# A Helical Minibinder Against a Bacterial Nucleotidyltransferase Domain

## The starting interface

The target was a nucleotidyltransferase domain-containing protein from Bacteria, and the binder was a helical minibinder of 83 residues. No laboratory test was made: the structures, and every effect on binding described here, are a model's predictions.

Target sequence: MIGLSQKELEILKEVFKKFDNIKEVILFGSRALGKHRPSSDIDLAIKGNVDINTLSKLKFTLEEDTNLPYFFDVVIYDNLDNLELKKHIDEFGKRIL

Starting binder sequence: QSLDALVARAYGDLENGNYEEADRVYERVKRILERLYERTWSLARTDPAAALYYFEQAEELYKRYRKFLRKYREAQAEREAAQ

Structure prediction before any mutation:
Amino acid sequence: MIGLSQKELEILKEVFKKFDNIKEVILFGSRALGKHRPSSDIDLAIKGNVDINTLSKLKFTLEEDTNLPYFFDVVIYDNLDNLELKKHIDEFGKRIL
Amino acid sequence: QSLDALVARAYGDLENGNYEEADRVYERVKRILERLYERTWSLARTDPAAALYYFEQAEELYKRYRKFLRKYREAQAEREAAQ
């Protein structure tokens, strides 16, 4: 249970579909582990042909254009240098795109 | 008057159910975020290090004012649901 309604999840998916260069979106962190609070950030890792332009446009859209009451922490998976975070994403991440 | 002082006052206004000033302060914060993102996007291809700098500034602003922004967005959602 990731703490998002079906309607909220559909809103996120419609945003992701606007970016044809994003191939995968993986939810990780406390929501993937079921240890989140209602106010917990939504932690997303993106994979694909993505860069800072894609990352910043996605985050802006999620934060400012959806009216959802959440903050999003978005990272580019291939840019991560934290091996423990990569292992967490690999082992416990939940693909939502 | 500093943005920190404006946000602190607006947070108190939200706790007292006064949305008029909180709306104005939220719009000011949002406008600053929009300008930082626009700089990020304009530099992303030609100067990625500068783009990253502006993106990080936007992230710092979210972090600094997270409590206010979250409370405001929750209040906004509740007002819209009540319509």

The binder lay across the target with two of its helices, helix 2 and helix 3. Their footprint covered two target helices (I52 to K59, and F60 to E64), the strand residues F71 and D73, and the loops around S39, D41 and P69.

Helix 2 of the binder ran over the target's F60. Binder E34, Y37 and W41 all packed there, W41 also hydrogen-bonded to target S56, A44 sat on target N53, and K30 formed a salt bridge with target E64. Helix 3 began with binder F55, set among target I52, L55, S56 and K59. Further along, binder E59 paired with target K59, although target D73, another acid, lay close by. Binder Y62, R66, L69 and R70 gathered around target F71, with R66 and R70 also reaching target D41. Binder R73 paired with target E63 and E64.

Each design below was built from the running best, and its edits were kept only if it took over that place.

## The outer ends of helices 2 and 3

The first design carried Q76R, near the far end of helix 3. Q76 had made no lasting contact with the target. The swap was predicted to leave the stability of the complex about unchanged, and the starting design remained the running best. R76 packed on target N67, while binder R70 lost its hydrogen bond to the backbone of target S39. One modest contact gained at the rim and one lost nearby may roughly have cancelled.

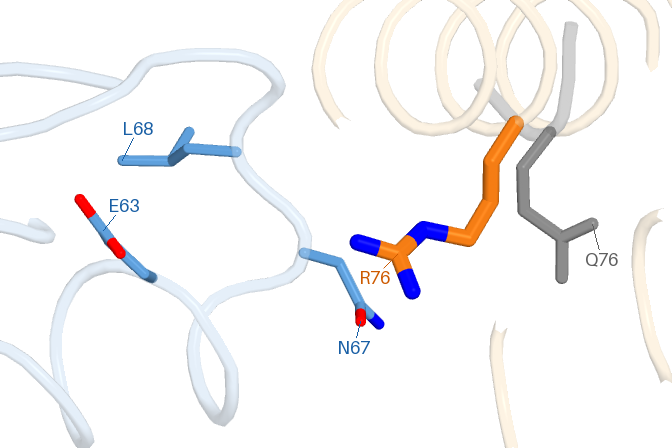
Close-up of Q76R, with the old side chain in gray, the new one in orange and target residues E63, N67 and L68 in blue. The close-ups each come from a single predicted structure, whose polar contacts are dashed; some don't hold up in repeat predictions, and the text doesn't count them.

The next design tested Y26H, at the start of helix 2, where Y26 only grazed target E64. This swap was predicted to stabilize the complex, and it was carried forward. The contacts do not explain why. H26 had no lasting contact of its own, and elsewhere binder A51 came to pack on target I52 while binder R70 lost its salt bridge with target D41.

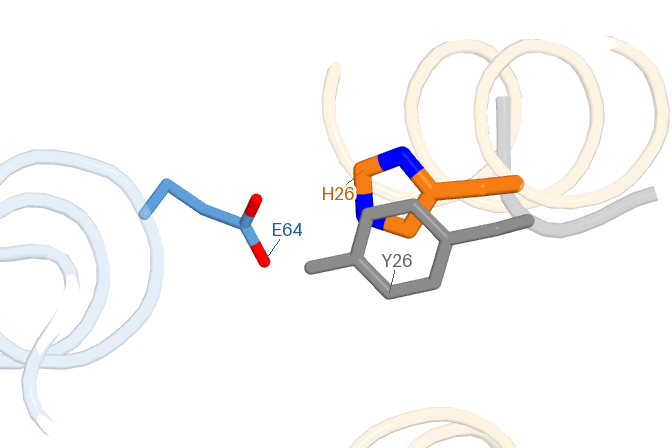
Close-up of Y26H beside target residue E64.

Two swaps then came together, K30R in helix 2 and E74I in helix 3. In the running best, K30 had only a marginal contact with target E64, weaker than its salt bridge in the starting design, and E74 just reached target P69. The pair was predicted to stabilize the complex, and both swaps were carried forward. R30 formed a salt bridge with target E64, whereas I74 had no lasting contact. The regained charge pairing is a plausible source of the gain, but the two swaps were not separated, so neither can be given the credit.

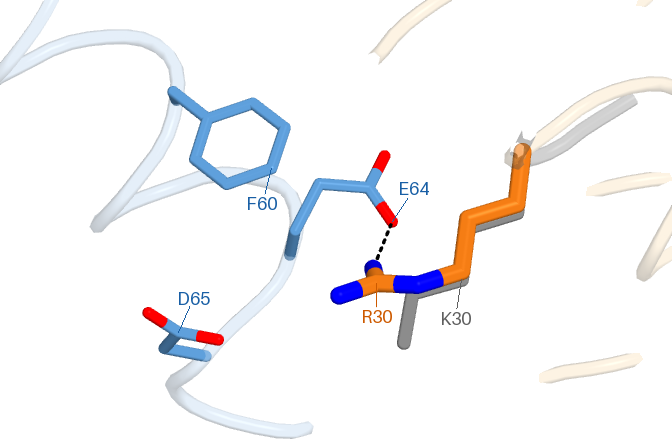
Close-up of K30R with target residues F60, E64 and D65.

## Helix 3 around F71

Y62K changed a residue in the middle of helix 3. Y62 packed on target E63 and F71 and hydrogen-bonded to target E64. The complex was predicted to be destabilized, and the running best stood. K62 did form a salt bridge with target E63, but it also sat near target K59, a like charge, and binder R73 lost its own salt bridge with E63. The new charge pairing probably did not make up for the lost aromatic ring and its contact with F71.

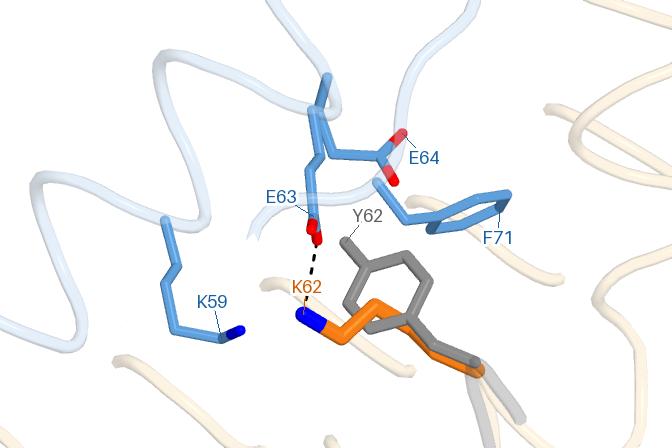
Close-up of Y62K with target residues K59, E63, E64 and F71.

L69M exchanged one hydrophobic side chain for another. L69 packed on target F71. The model predicted that this swap would strongly destabilize the complex, so it was not kept. M69 still packed on F71, and binder R70 even gained a hydrogen bond to the backbone of target S39. The listed contacts therefore give no reason for the size of the loss.

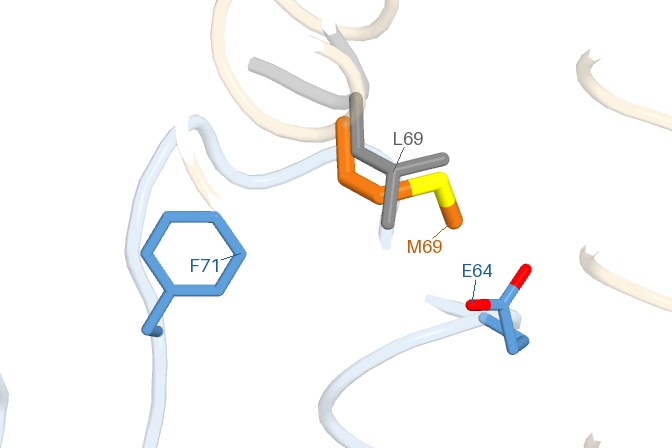
Close-up of L69M with target residues E64 and F71.

The next design joined E59Q and R70M. Binder E59 held a salt bridge with target K59 and lay near target D73. Binder R70 packed on target S39 and F71 and hydrogen-bonded to the backbone of target P69. Together the swaps were predicted to destabilize the complex strongly, and neither was kept. Q59 still packed on K59 but had no charge to pair with it. M70 packed on target P69, Y70 and F71 without the hydrogen bond. Each swap removed a charged side chain that had a polar partner, which may have been costly, though their shares cannot be told apart.

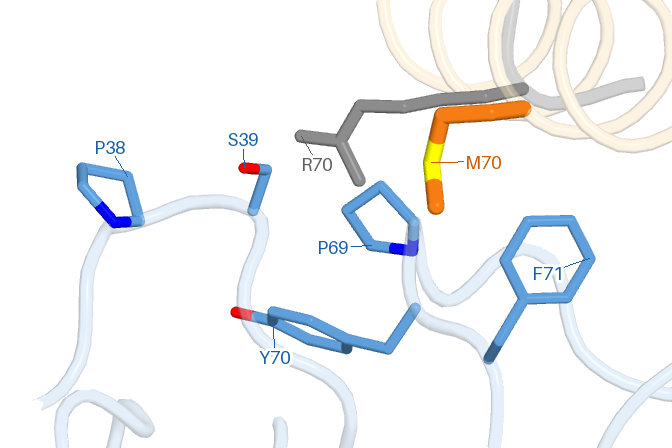
Close-up of R70M with target residues P38, S39, P69, Y70 and F71.

## F60 and its charged neighbors

E34R reversed the charge at a helix 2 position where E34 packed on target F60. It was predicted to destabilize the complex, and the running best did not change. R34 packed on F60 as well, so the contacts alone do not account for the loss.

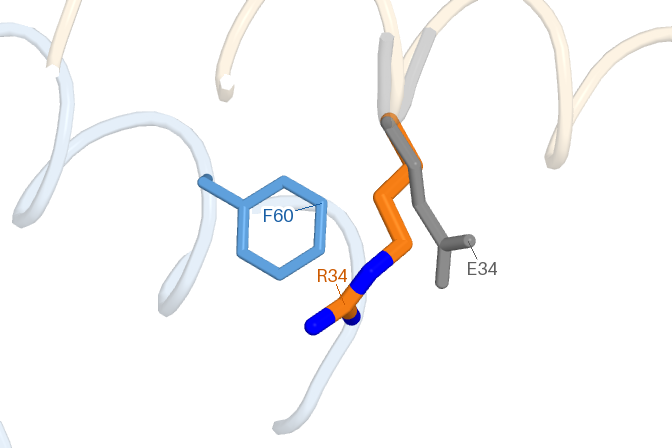
Close-up of E34R beside target residue F60.

R30I and Y62W were tried together. R30 held the salt bridge with target E64, and Y62 had the contacts with target E63, E64 and F71 already described. The pair was predicted to destabilize the complex, and both swaps were dropped. I30 packed on target F60 and E64, and W62 packed on target K59, F60 and E63. Neighboring contacts also moved, with binder W41 leaving F60 for target N53. Greasy contact was gained, but the salt bridge to E64, the tyrosine's hydrogen bond and its packing on F71 were lost, which may explain the result. How much each swap contributed is unknown.

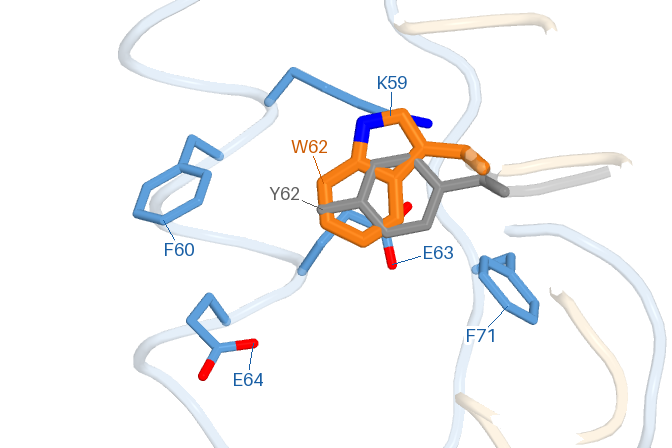
Close-up of Y62W with target residues K59, F60, E63, E64 and F71.

E59D kept the negative charge of binder E59, which paired with target K59, but on a shorter side chain. Even so, the complex was predicted to be strongly destabilized, and the swap was rejected. D59 still formed the salt bridge with K59. Over on helix 2, binder W41 no longer packed on target F60, and binder A44 no longer packed on target N53. Perhaps the shorter acid could hold K59 only by disturbing the fit elsewhere.

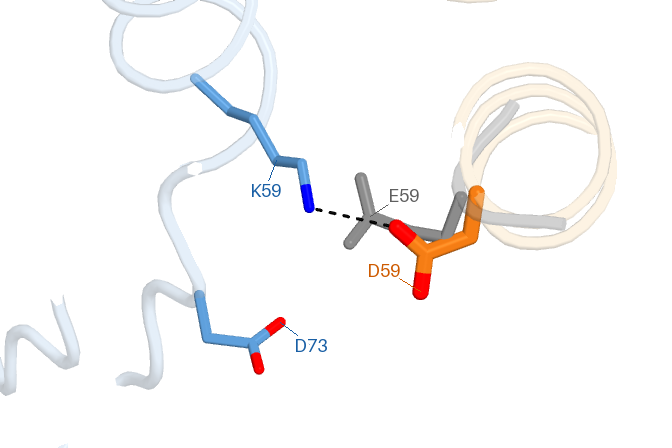
Close-up of E59D with target residues K59 and D73.

## The acidic pair E63 and E64

R30Q and R73A altered two arginines that faced this pair. R30 formed its salt bridge with target E64. R73 formed one with target E63, hydrogen-bonded to the backbone of target E63 and Y70, and packed on target F71. A strong destabilization of the complex was predicted, and the running best was left as it was. The model gave no reliable position for either Q30 or A73. Both swaps took a positive charge away from an acidic patch, a likely cause of the loss, but the design does not show which mattered more.

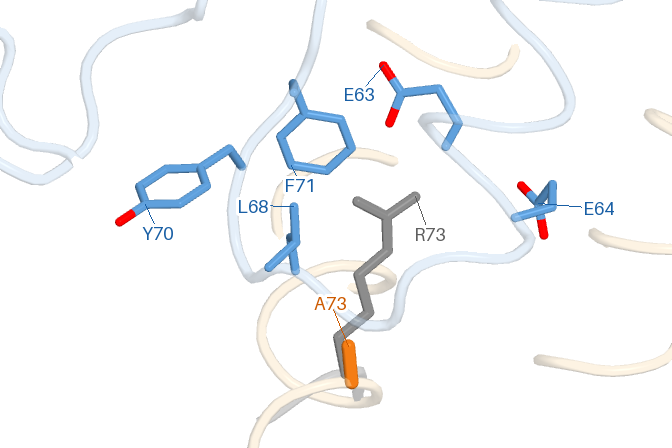
R73A laid onto the earlier design's pose, with target residues E63, E64, L68, Y70 and F71.

W41Y was then paired with Y62K, a swap already seen alone. W41 hydrogen-bonded to target S56 and packed on target K57 and F60, while Y62 sat against E63, E64 and F71. The two swaps were predicted to destabilize the complex strongly, and neither was kept. Y41 packed on target N53 and K57 but lost both S56 and F60. K62 again paired with E63 and again sat near K59. Since Y62K alone had been predicted to cost less, W41Y probably added to the damage, in keeping with the smaller ring's lost contacts.

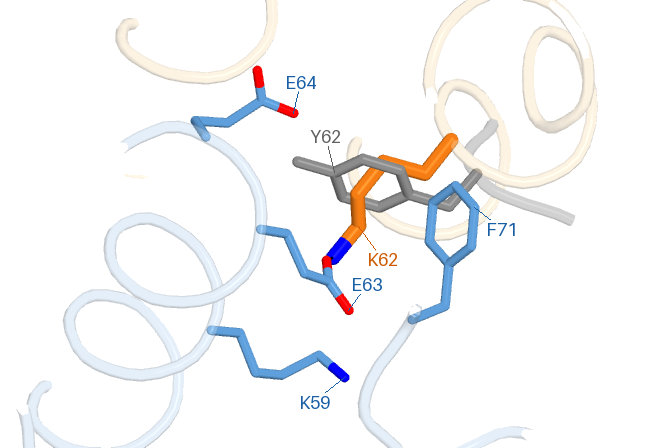
Close-up of Y62K, from the design that also carried W41Y, with target residues K59, E63, E64 and F71.

R73H replaced the same arginine on its own. R73 had its salt bridge with target E63, its backbone hydrogen bonds and its packing on F71. The prediction was of a strongly destabilized complex, and R73 was retained. H73 was not idle: it hydrogen-bonded to the backbone of E63 and to target E64 and N67. It had no salt bridge, however, and no contact with F71. Histidine is shorter than arginine and mostly uncharged at neutral pH, so it was probably a weaker partner for the acidic pair.

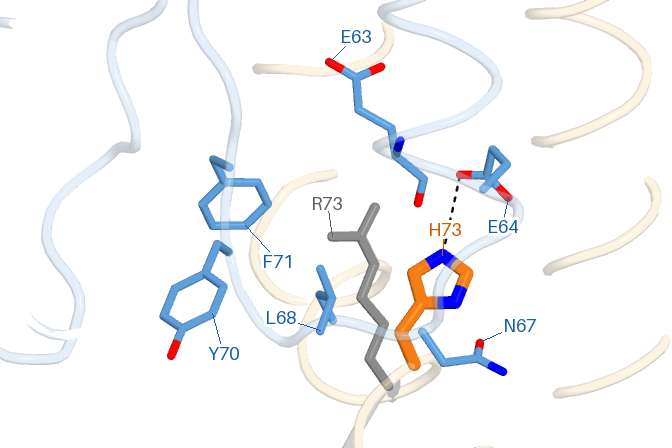
Close-up of R73H with target residues E63, E64, N67, L68, Y70 and F71.

R30N likewise tested its position alone, where R30 held the salt bridge with target E64. It was predicted to destabilize the complex strongly, and the running best kept its arginine. No dependable position was found for N30. Asparagine is short and has no charge, so it could not replace the pairing with E64.

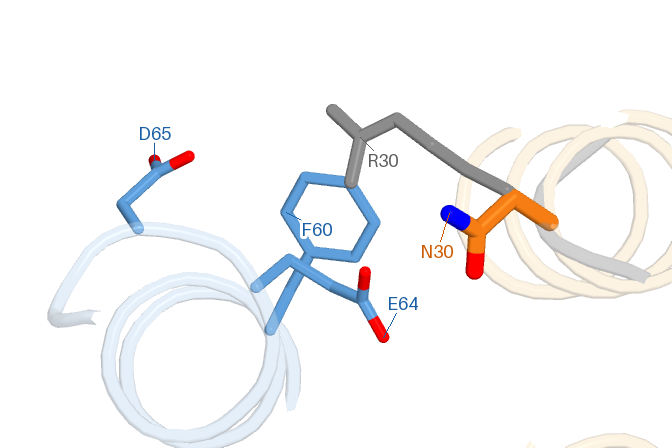
R30N laid onto the earlier design's pose, with target residues F60, E64 and D65.

## The helix surface from F60 to I52

Y37R put a charged chain in the middle of helix 2, where Y37 packed on target S56 and F60. The complex was predicted to be strongly destabilized, and the swap was set aside. R37 had no well-defined position in the model. Losing an aromatic ring that lay against F60 is the likely reason.

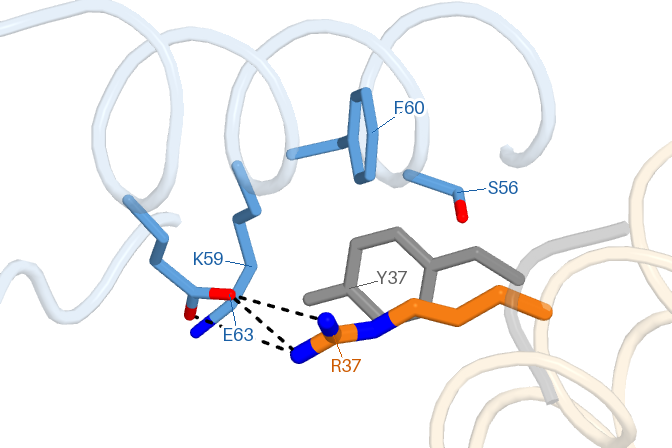
Close-up of Y37R with target residues S56, K59, F60 and E63.

A51V and E59H came as a pair in helix 3. Binder A51 lightly touched target I52, and binder E59 formed its salt bridge with target K59. Together they were predicted to destabilize the complex strongly, and both were discarded. Neither V51 nor H59 could be placed with confidence. Histidine cannot supply the negative charge that K59 had been paired with, which may account for much of the loss. What the valine did remains unknown.

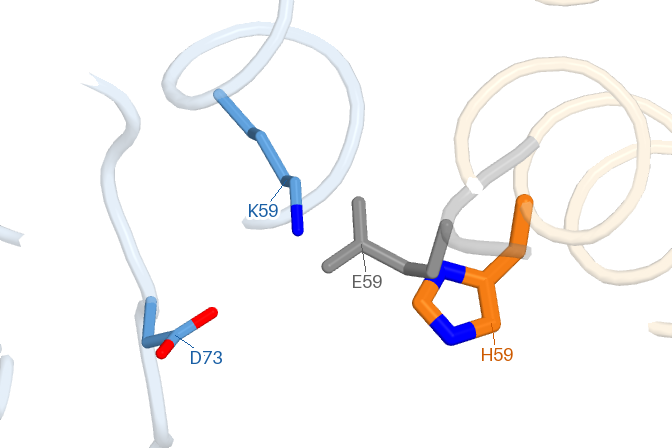
Close-up of E59H with target residues K59 and D73.

Y62G removed the tyrosine side chain that had met target E63, E64 and F71. The swap was predicted to destabilize the complex strongly, and Y62 stayed. G62 only brushed F71, and binder R73 lost its salt bridge with E63. With no side chain, glycine could neither cover F71 nor hydrogen-bond to E64 as tyrosine had.

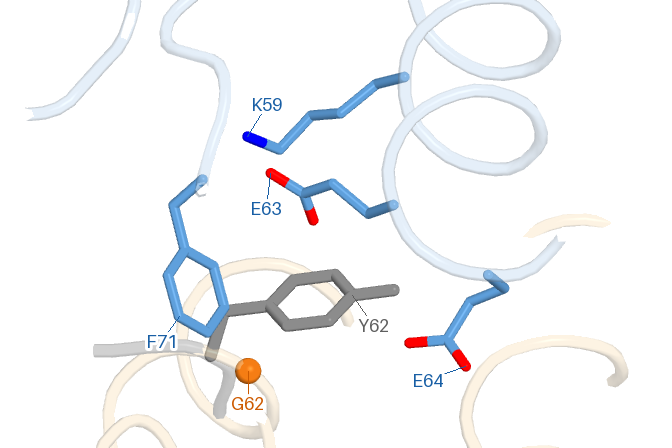
Close-up of Y62G with target residues K59, E63, E64 and F71.

A51Q tested the alanine position by itself. A51 had only a light contact with target I52. The swap was predicted to destabilize the complex strongly, so alanine was kept. Q51 actually packed on I52 more fully than alanine had. A longer, polar side chain may simply have been a poor match for a hydrophobic isoleucine.

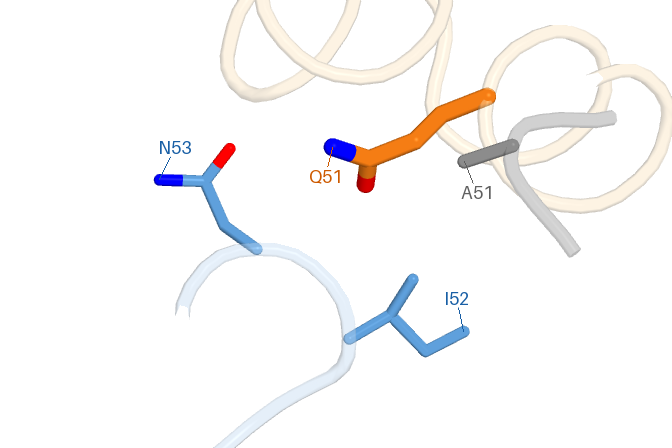
Close-up of A51Q with target residues I52 and N53.

F55Q and R73N changed helix 3 at two distant points. Binder F55 sat among target I52, L55, S56 and K59, and binder R73 held its contacts with E63, Y70 and F71. The pair was predicted to destabilize the complex strongly, and neither swap was kept. No reliable position emerged for Q55 or N73. One swap gave up a large hydrophobic ring and the other a positive charge, and both losses probably hurt, in unknown proportion.

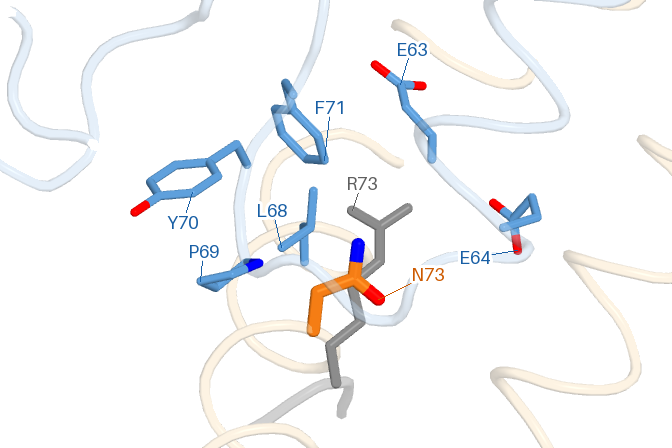
Close-up of R73N with target residues E63, E64, L68, P69, Y70 and F71.

E34V returned to the helix 2 position over target F60, where E34 packed on the ring. It was predicted to stabilize the complex, and it was carried forward. V34 packed on F60 too, so the partner stayed the same while the side chain changed from charged to hydrophobic. That change suits a phenylalanine, and it probably explains the gain.

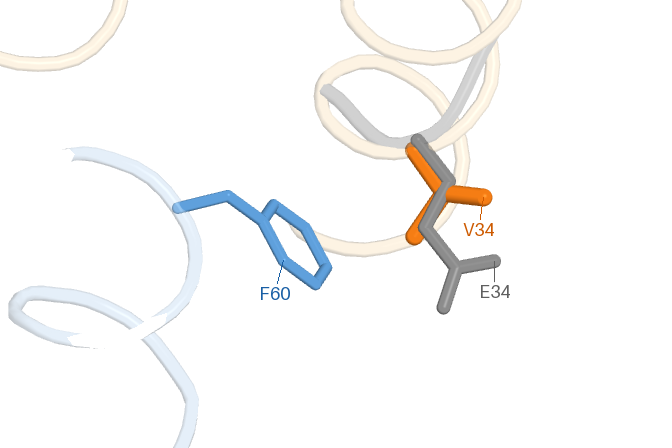
Close-up of E34V beside target residue F60.

## The overall best design

The overall best was this design, which carried Y26H, K30R, E74I and E34V. Relative to the starting design, its complex was predicted to be far more stable.

Overall best binder sequence: QSLDALVARAYGDLENGNYEEADRVHERVRRILVRLYERTWSLARTDPAAALYYFEQAEELYKRYRKFLRKYRIAQAEREAAQ

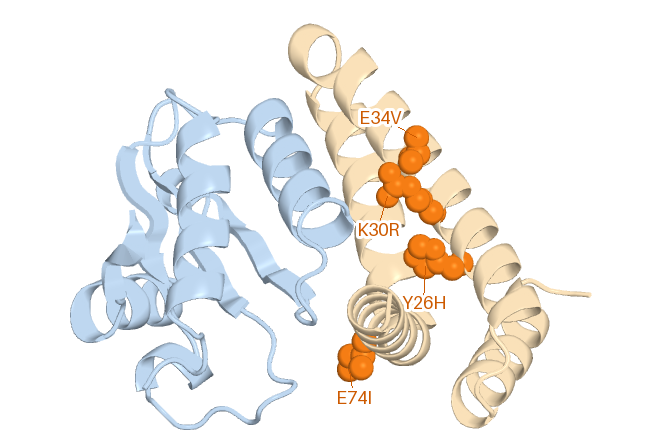
The whole final complex, with the target in pale blue, the binder in pale orange and the side chains that differ from the start shown as orange spheres.

## What this target wants from a binder

The predictions favor a binder that covers target F60 and F71 with hydrophobic and aromatic side chains and meets the charges around them with opposite ones.

Over F60, position 34 favored valine over glutamate or arginine. Y37 appeared to need its ring, and W41 probably did better than tyrosine, though W41Y was seen only beside Y62K. Near target I52, position 51 favored small alanine over glutamine. F55 looked valuable, but it was changed only together with R73.

Against the acidic pair, arginine was favored at positions 30 and 73. Asparagine at 30 and histidine at 73 each failed alone in the predictions, and the other replacements there, tested in pairs, pointed the same way. The step from lysine to arginine at 30 came with E74I, so its own value is unsettled.

Target K59 was best met by a glutamate at position 59; even aspartate was predicted to cost a great deal. Around F71, tyrosine was favored at 62 over lysine or glycine, and leucine at 69 over methionine. R70 was changed only along with E59, and A44 and R66 were never changed, so their importance is inferred from contacts alone.

The predictions advise against removing the charges that face E63, E64 and K59, against placing charged side chains over F60, and against assuming that a kept contact means a kept fit. L69M, E59D and E34R all preserved their main contact and were still predicted to weaken the complex.